The target is a Halobacterial output domain-containing protein from Halobacteria.

Target sequence: MSETTTRVEKRLRSEHREVLDGLVACADAVVAEWASENGDWDEGDDESNEGDDESNEGDDESNEGDDESAAAWTTDRDSVVPALEHALDASGLLLHLPNVLADLVSVTGHPMPAPPVAAPPYVVVTSEGVLLRASLDGARLVVSLRVFAVEPDAETRYVRRDGVAVGVELR

Starting minibinder sequence: SFHVELVRAFLSGNANELVERIKKGEIDPEKYSVETMSKKAKKKAEKMLKEEFKDDLGDLFDPDDTVRTILRYFKKMAQ

This is the structural model for those sequences.
């Protein structure tokens, strides 16, 4: 972790707090669609839990509204990446991200060769969240804003994180 | 093909020039979609995108998602 990357993260958290808050709201909207889409909120659905005979028959979150204690997840990538991109676009946050990236680049002391746009390679929506990215003269700034975790076992699962995990690299 | 040119323009920071050509009516963005992309153009675009993002995204990267995003952004800027 360089001093420059620490300064970039500090700048992001101090001057662009609304970006982090907005991304949380977009991720929460995405998760809400998982429940609405087909009601398969619960990963421990059905018989796989019936080896023991009580935890499955009583855990009926579908009847009680919100169950905030359970981590939300899906295996459907189309309910993650396109959905998050849509939420970012609809909220206006997507169009703001290039300005955020340009401000963060200014912290590095590198000139920005071209104005960034809200599209690859500058702004990339991924299955974990958002990547802000700038190729600079002799360097590359990479800022990751992660709202989902990807569990790549036998079945890839996309799991909502608490809040936003920030990573900053300057290569 | 235009799809490959589009990907290259975005990766090289020249996307604004293509947007200006749309606004002048020199290009019709509605002619282009992922579905009209030839298999050859798709493979070439995938190779370009994988090379660009190989160190930053690893397994998080899906070239088809990226091409769709580029096309969507391109068409939206024409509005």
């Amino acid at each position: 972790m360089s001093e420059t990357t620490t300064r970039v993260e500090k700048r992001l958290r101090s001057e662009h707090r609304e970006v982090l808050d907005g991304l949380v709201a977009c991720a929460d909207a995405v998760v809400a669609e998982w429940a609405s889409e087909n009601g398969d909120w619960d990963e421990g659905d059905d018989e796989s839990n019936e080896g023991d005979d009580e935890s499955n028959e009583g855990d009926d979150e579908s009847n009680e509204g919100d169950d905030e204690s359970a981590a939300a997840w899906t295996t459907d990538r189309d309910s993650v990446v396109p959905a998050l991109e849509h939420a970012l676009d609809a909220s206006g946050l997507l169009l703001h991200l290039p300005n955020v990236l340009a401000d963060l680049v200014s912290v590095t002391g590198h000139p920005m060769p071209a104005p960034p746009v809200a599209a690859p390679p500058y702004v990339v929506v991924t299955s974990e969240g958002v990547l802000l990215r700038a190729s600079l003269d002799g360097a590359r700034l990479v800022v990751s804003l992660r709202v989902f975790a990807v569990e790549p076992d036998a079945e890839t699962r996309y799991v909502r994180r608490d809040g936003v995990a920030v990573g900053v690299e300057l290569r | 093909s235009f799809h490959v040119e589009l990907v290259r323009a975005f990766l090289s920071g020249n996307a604004n020039e293509l947007v200006e050509r749309i606004k002048k009516g020199e290009i019709d963005p509605e002619k282009y979609s992922v579905e009209t992309m030839s298999k050859k153009a798709k493979k070439k675009a995938e190779k370009m995108l994988k090379e660009e993002f190989k160190d930053d995204l690893g397994d998080l990267f899906d070239p088809d998602d990226t091409v769709r995003t580029i096309l969507r952004y391109f068409k939206k800027m024409a509005q």

Every structure and binding outcome described here comes from computation rather than experiment.

## Step 1: D62F

D62F leaves predicted binding about the same. Asp62, in a binder loop, forms a salt bridge with the target's Arg77, and phenylalanine rests against that arginine instead. The new packing may offset the lost charge pair. The starting design is kept.

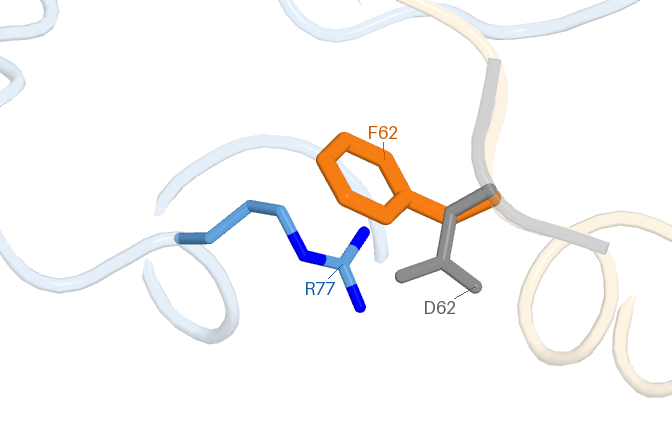
D62F beside target Arg77, with the old side chain in gray, the new one in orange and the target in blue. These views use one predicted model apiece and draw its polar contacts as dashes; some don't hold up in repeat predictions, and the text doesn't count them.

## Step 2: E52N + D56F

E52N + D56F is predicted to weaken binding greatly and is discarded. In binder helix 3, Glu52 forms a salt bridge and a backbone hydrogen bond with target Arg133, while Asp56 pairs with target Arg133, Arg140 and Arg171. The variant cannot be placed reliably on the target, so its contacts are unknown. Removing negative charge opposite these arginines is a likely cause, though the two mutations are not separated.

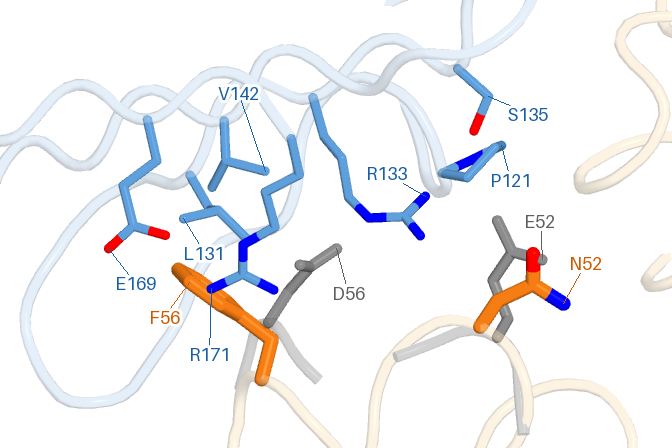
E52N + D56F laid onto the earlier design's pose, with target residues including Pro121, Arg133 and Arg171.

## Step 3: D56P

A large weakening of binding is also predicted for D56P, so the binder keeps Asp56. Proline cannot reproduce the salt bridges to the target's arginines, and no dependable bound arrangement emerges. Because proline lacks a backbone amide hydrogen, it may also disturb helix 3.

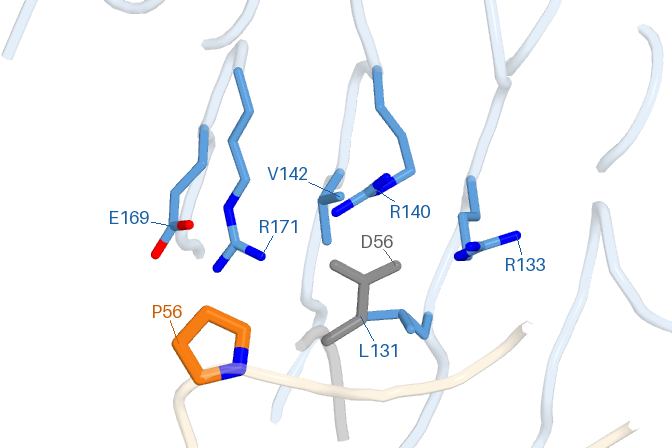
D56P laid onto the earlier design's pose, near target Arg133, Arg140 and Arg171.

## Step 4: D56Q + R72S

Together, D56Q + R72S are predicted to weaken binding, and neither is kept. The binder's neutral Gln56 lies against target Val142 and gives up the salt bridges, although binder Glu52 picks up one with target Arg140. Binder Asp55 also loses its backbone hydrogen bond to target Arg171. In binder helix 4, replacing Arg72 with serine removes a salt bridge to target Glu85. Either mutation could contribute.

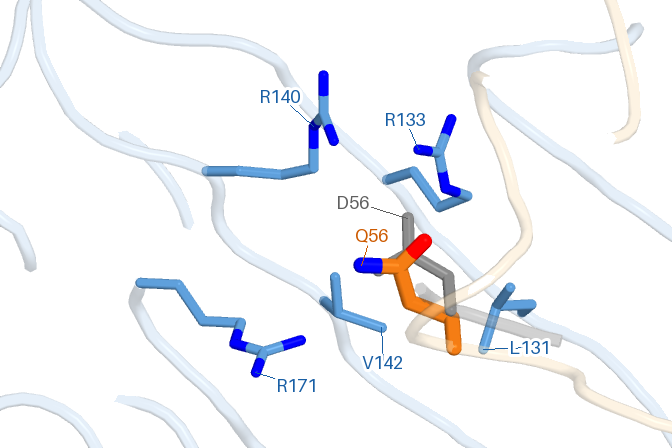
D56Q among target Leu131, Arg133, Arg140, Val142 and Arg171.

## Step 5: A15P

Predicted binding is essentially unchanged by A15P, which is set aside. Neither alanine nor proline at this position in binder helix 2 keeps a lasting contact with the target.

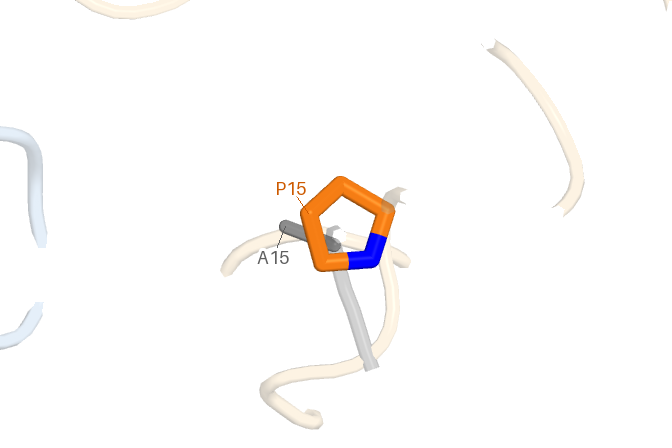
A15P, with no target residue close enough to be drawn.

## Step 6: T69Q

T69Q is predicted to strengthen binding greatly, giving the best design so far. In binder helix 4, Thr69 hydrogen-bonds to target Glu85 and sits against both that residue and Pro120. Glutamine preserves these contacts and extends to target Val125, touching it and hydrogen-bonding to its backbone. The longer side chain probably succeeds by bringing an amide to a backbone group beyond threonine's reach.

Nearby, binder Arg68 gains a salt bridge to target Glu85, which may offset a closer approach between that glutamate and the similarly charged binder Asp65.

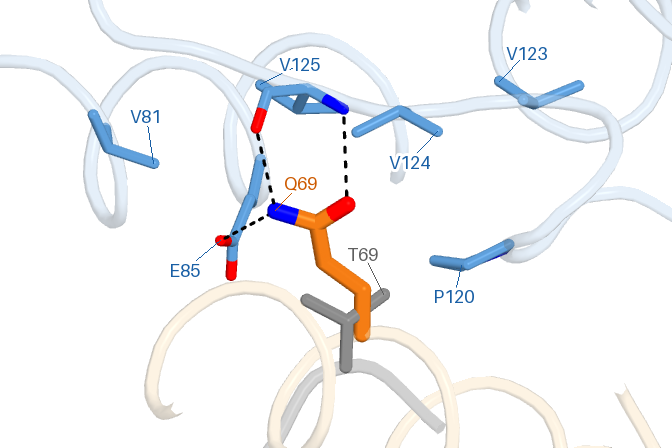
T69Q with target residues including Glu85, Pro120 and Val125.

## Step 7: R68V + Q69L

Relative to the best design so far, R68V + Q69L is predicted to weaken binding sharply, and the pair is rejected. Binder Leu69 still fits against target Glu85, Pro120 and Val125, but its side chain cannot form glutamine's hydrogen bonds. Binder Val68 loses arginine's salt bridge to target Glu85 and its contact with Pro82. Filling the space appears insufficient without the polar interactions, although the cost cannot be assigned to one mutation.

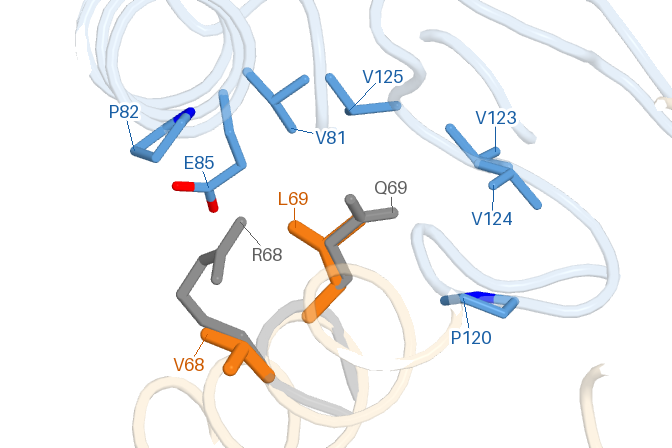
R68V + Q69L near target Pro82, Glu85, Pro120 and Val125.

## Step 8: E52Q

The prediction for E52Q is weaker binding, so the binder retains Glu52. Glutamine only grazes target Pro121 and Arg133, losing both the salt bridge and the backbone hydrogen bond to the arginine. Since the two side chains are similar in size, the comparison suggests that the charge itself matters.

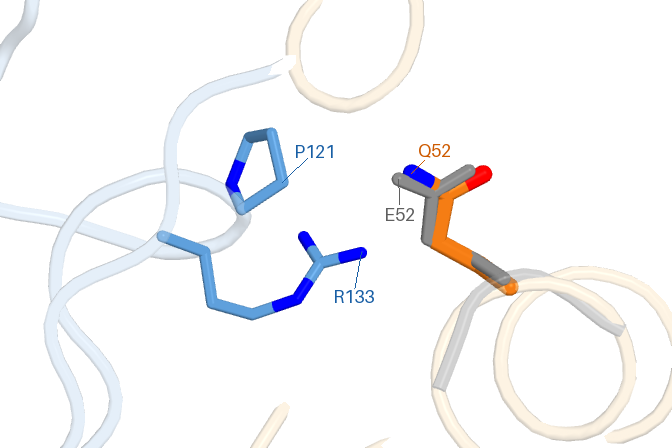
E52Q beside target Pro121 and Arg133.

## Step 9: G13I + L60Q

G13I + L60Q is predicted to weaken binding substantially and is dropped. Both positions lie in binder loops. Ile13 settles against target Tyr122, which glycine only brushes. Gln60 keeps leucine's contact with target Glu128 and adds hydrogen bonds to Thr126 and Glu128, plus a backbone hydrogen bond to Arg77.

These gains do not explain the result, although binder Asp56 does lose some packing against target Arg140. The loop may need glycine's flexibility, or burying glutamine may cost more than its hydrogen bonds repay.

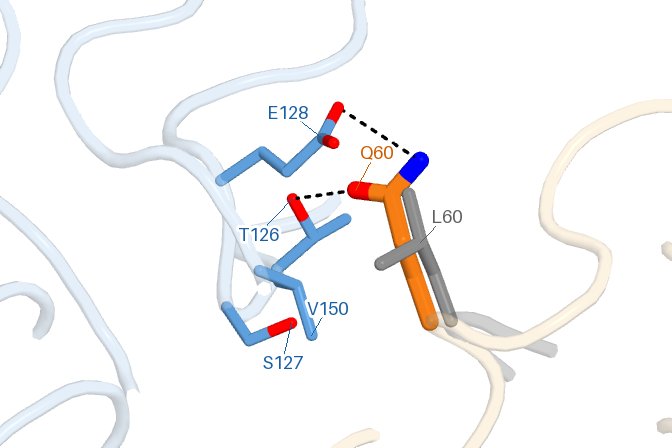
L60Q with target Thr126, Ser127, Glu128 and Val150.

## Step 10: F53L + I70M

F53L + I70M is predicted to strengthen binding, and both mutations join T69Q in the best design so far. In binder helix 3, Leu53 retains phenylalanine's contacts with target Pro121 and Arg133 but gives up Pro120 and Val124. In binder helix 4, Met70 meets target Pro120 as isoleucine does.

Elsewhere, binder Leu57, Leu60 and Lys76 gain packing against target Val124, Thr126 and Asp89, respectively. The new side chains may let the helices settle more closely, but neither mutation can be credited alone.

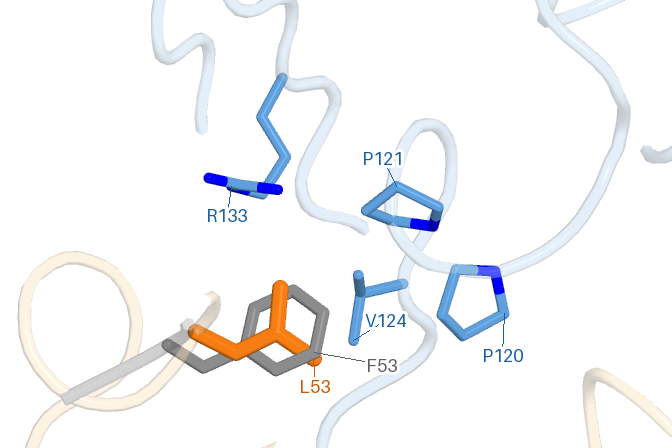
F53L with target Pro120, Pro121, Val124 and Arg133.

## Step 11: F10W

With F10W, binding is predicted to weaken greatly, and Phe10 stays in binder helix 1. Tryptophan keeps the contacts with target Val117 and Ala119, reaches Pro120 and hydrogen-bonds to its backbone. The contacts therefore do not account for the loss. One possibility is that the larger ring strains the surrounding packing.

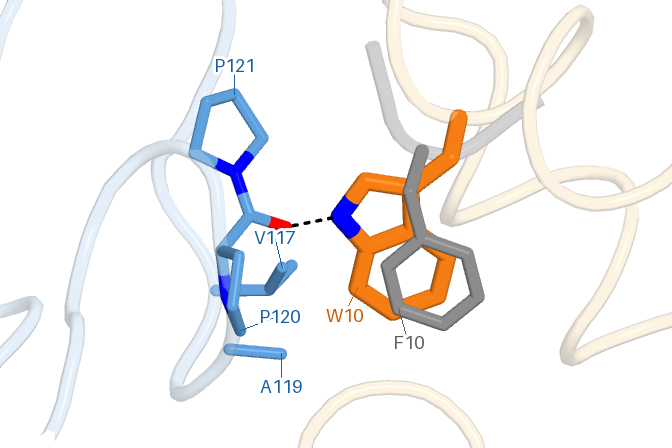
F10W beside target Val117, Ala119, Pro120 and Pro121.

## Step 12: F74A

F74A is predicted to strengthen binding and is carried into the best design so far. Neither residue at this position in binder helix 4 holds a persistent contact with the target, so direct contacts offer no explanation. Removing the ring may change how the binder's own helices fit together.

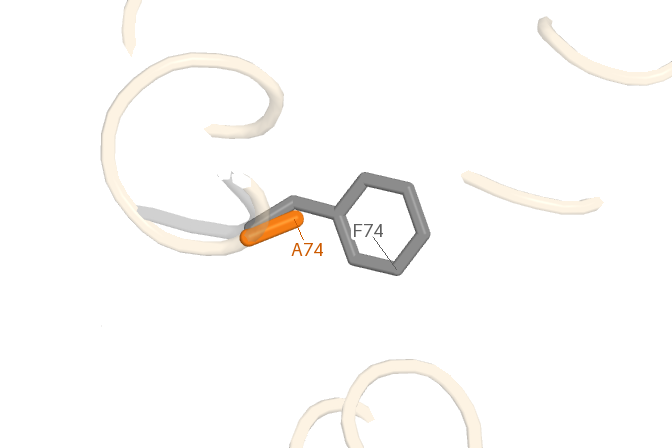
F74A, with no target residue near enough to be shown.

## Step 13: E5L + S33T

E5L + S33T makes no appreciable difference to predicted binding and is not adopted. Binder position 5, in helix 1, and position 33, in a loop, have no stable target partner before or after mutation.

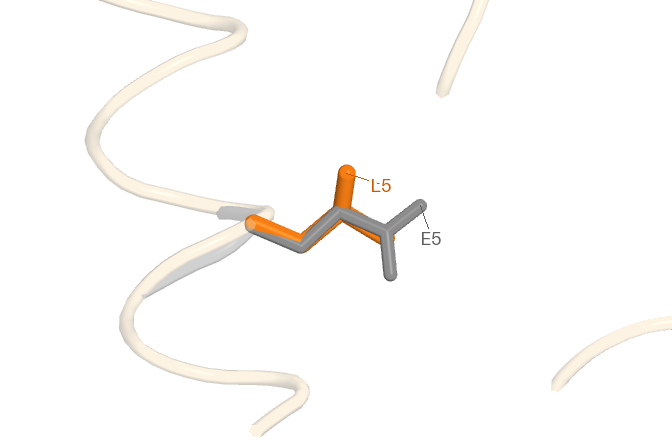
E5L, with no target residue within drawing range.

## Step 14: R72N

Predicted binding holds about level with R72N, and the design is left as it is. In the best design so far, binder Arg72 lies against target Glu85 and Asp89 and forms a salt bridge with the latter. Asparagine only skims Glu85, suggesting that this salt bridge contributes little overall.

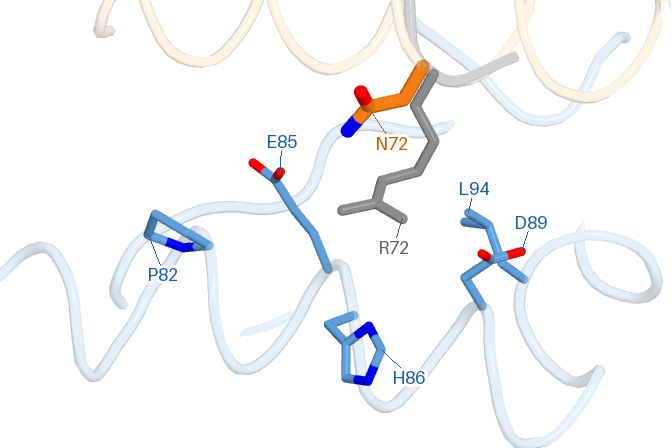
R72N near target Glu85, His86 and Asp89.

## Step 15: R72G

R72G likewise has little effect on predicted binding and is not kept. Glycine loses the arginine's contacts with target Glu85 and Asp89, and binder Arg68 no longer rests on target Pro82. This tolerance points to D56Q as the likelier cause of the loss in step 4, although binder Arg72 has a different salt-bridge partner in the starting design.

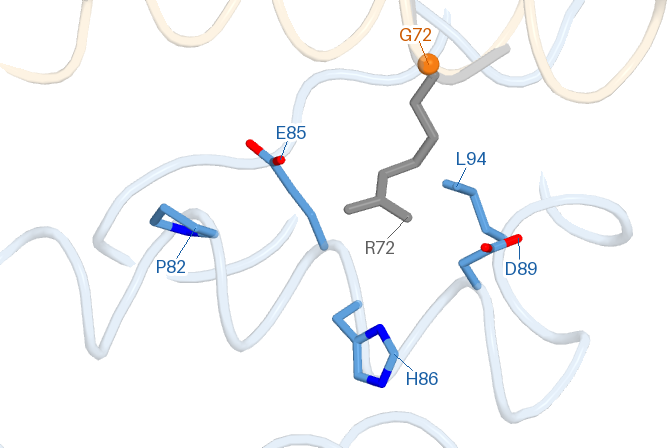
R72G near target Pro82, Glu85 and Asp89.

## What the predictions favor

The best design overall carries F53L + T69Q + I70M + F74A. It is predicted to bind much more strongly than the starting design, and its interface is modelled with confidence.

Final sequence: SFHVELVRAFLSGNANELVERIKKGEIDPEKYSVETMSKKAKKKAEKMLKEELKDDLGDLFDPDDTVRQMLRYAKKMAQ

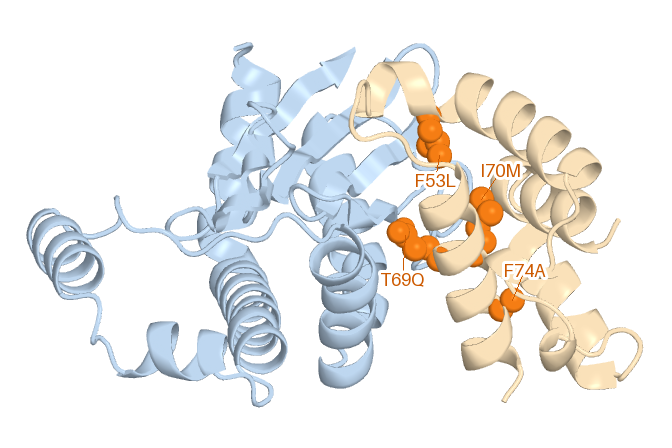
The final complex, with the target in pale blue, the binder in pale orange and the side chains that differ from the start as orange spheres.

The predictions favor acidic side chains at binder positions 52 and 56, facing the basic patch formed by target Arg133, Arg140 and Arg171. At binder position 69 they favor glutamine, which is long and polar enough to hydrogen-bond to both target Glu85 and the backbone of Val125, with binder Arg68 alongside.

The target's largely nonpolar stretch from Val117 to Val125 is met by binder Phe10, Leu11, Leu53, Leu57, Met70 and Tyr73. Larger is not necessarily better: the predictions prefer phenylalanine to tryptophan at binder position 10, the Leu53 and Met70 pair to the original residues, and alanine to phenylalanine at position 74, outside the direct contacts. The salt bridges at binder positions 62 and 72 appear replaceable.

The changes to avoid, according to the predictions, are removing the charge at binder position 52 or 56, placing tryptophan at 10, making 68 and 69 nonpolar together, and combining Ile13 with Gln60. Added contacts alone do not ensure stronger predicted binding.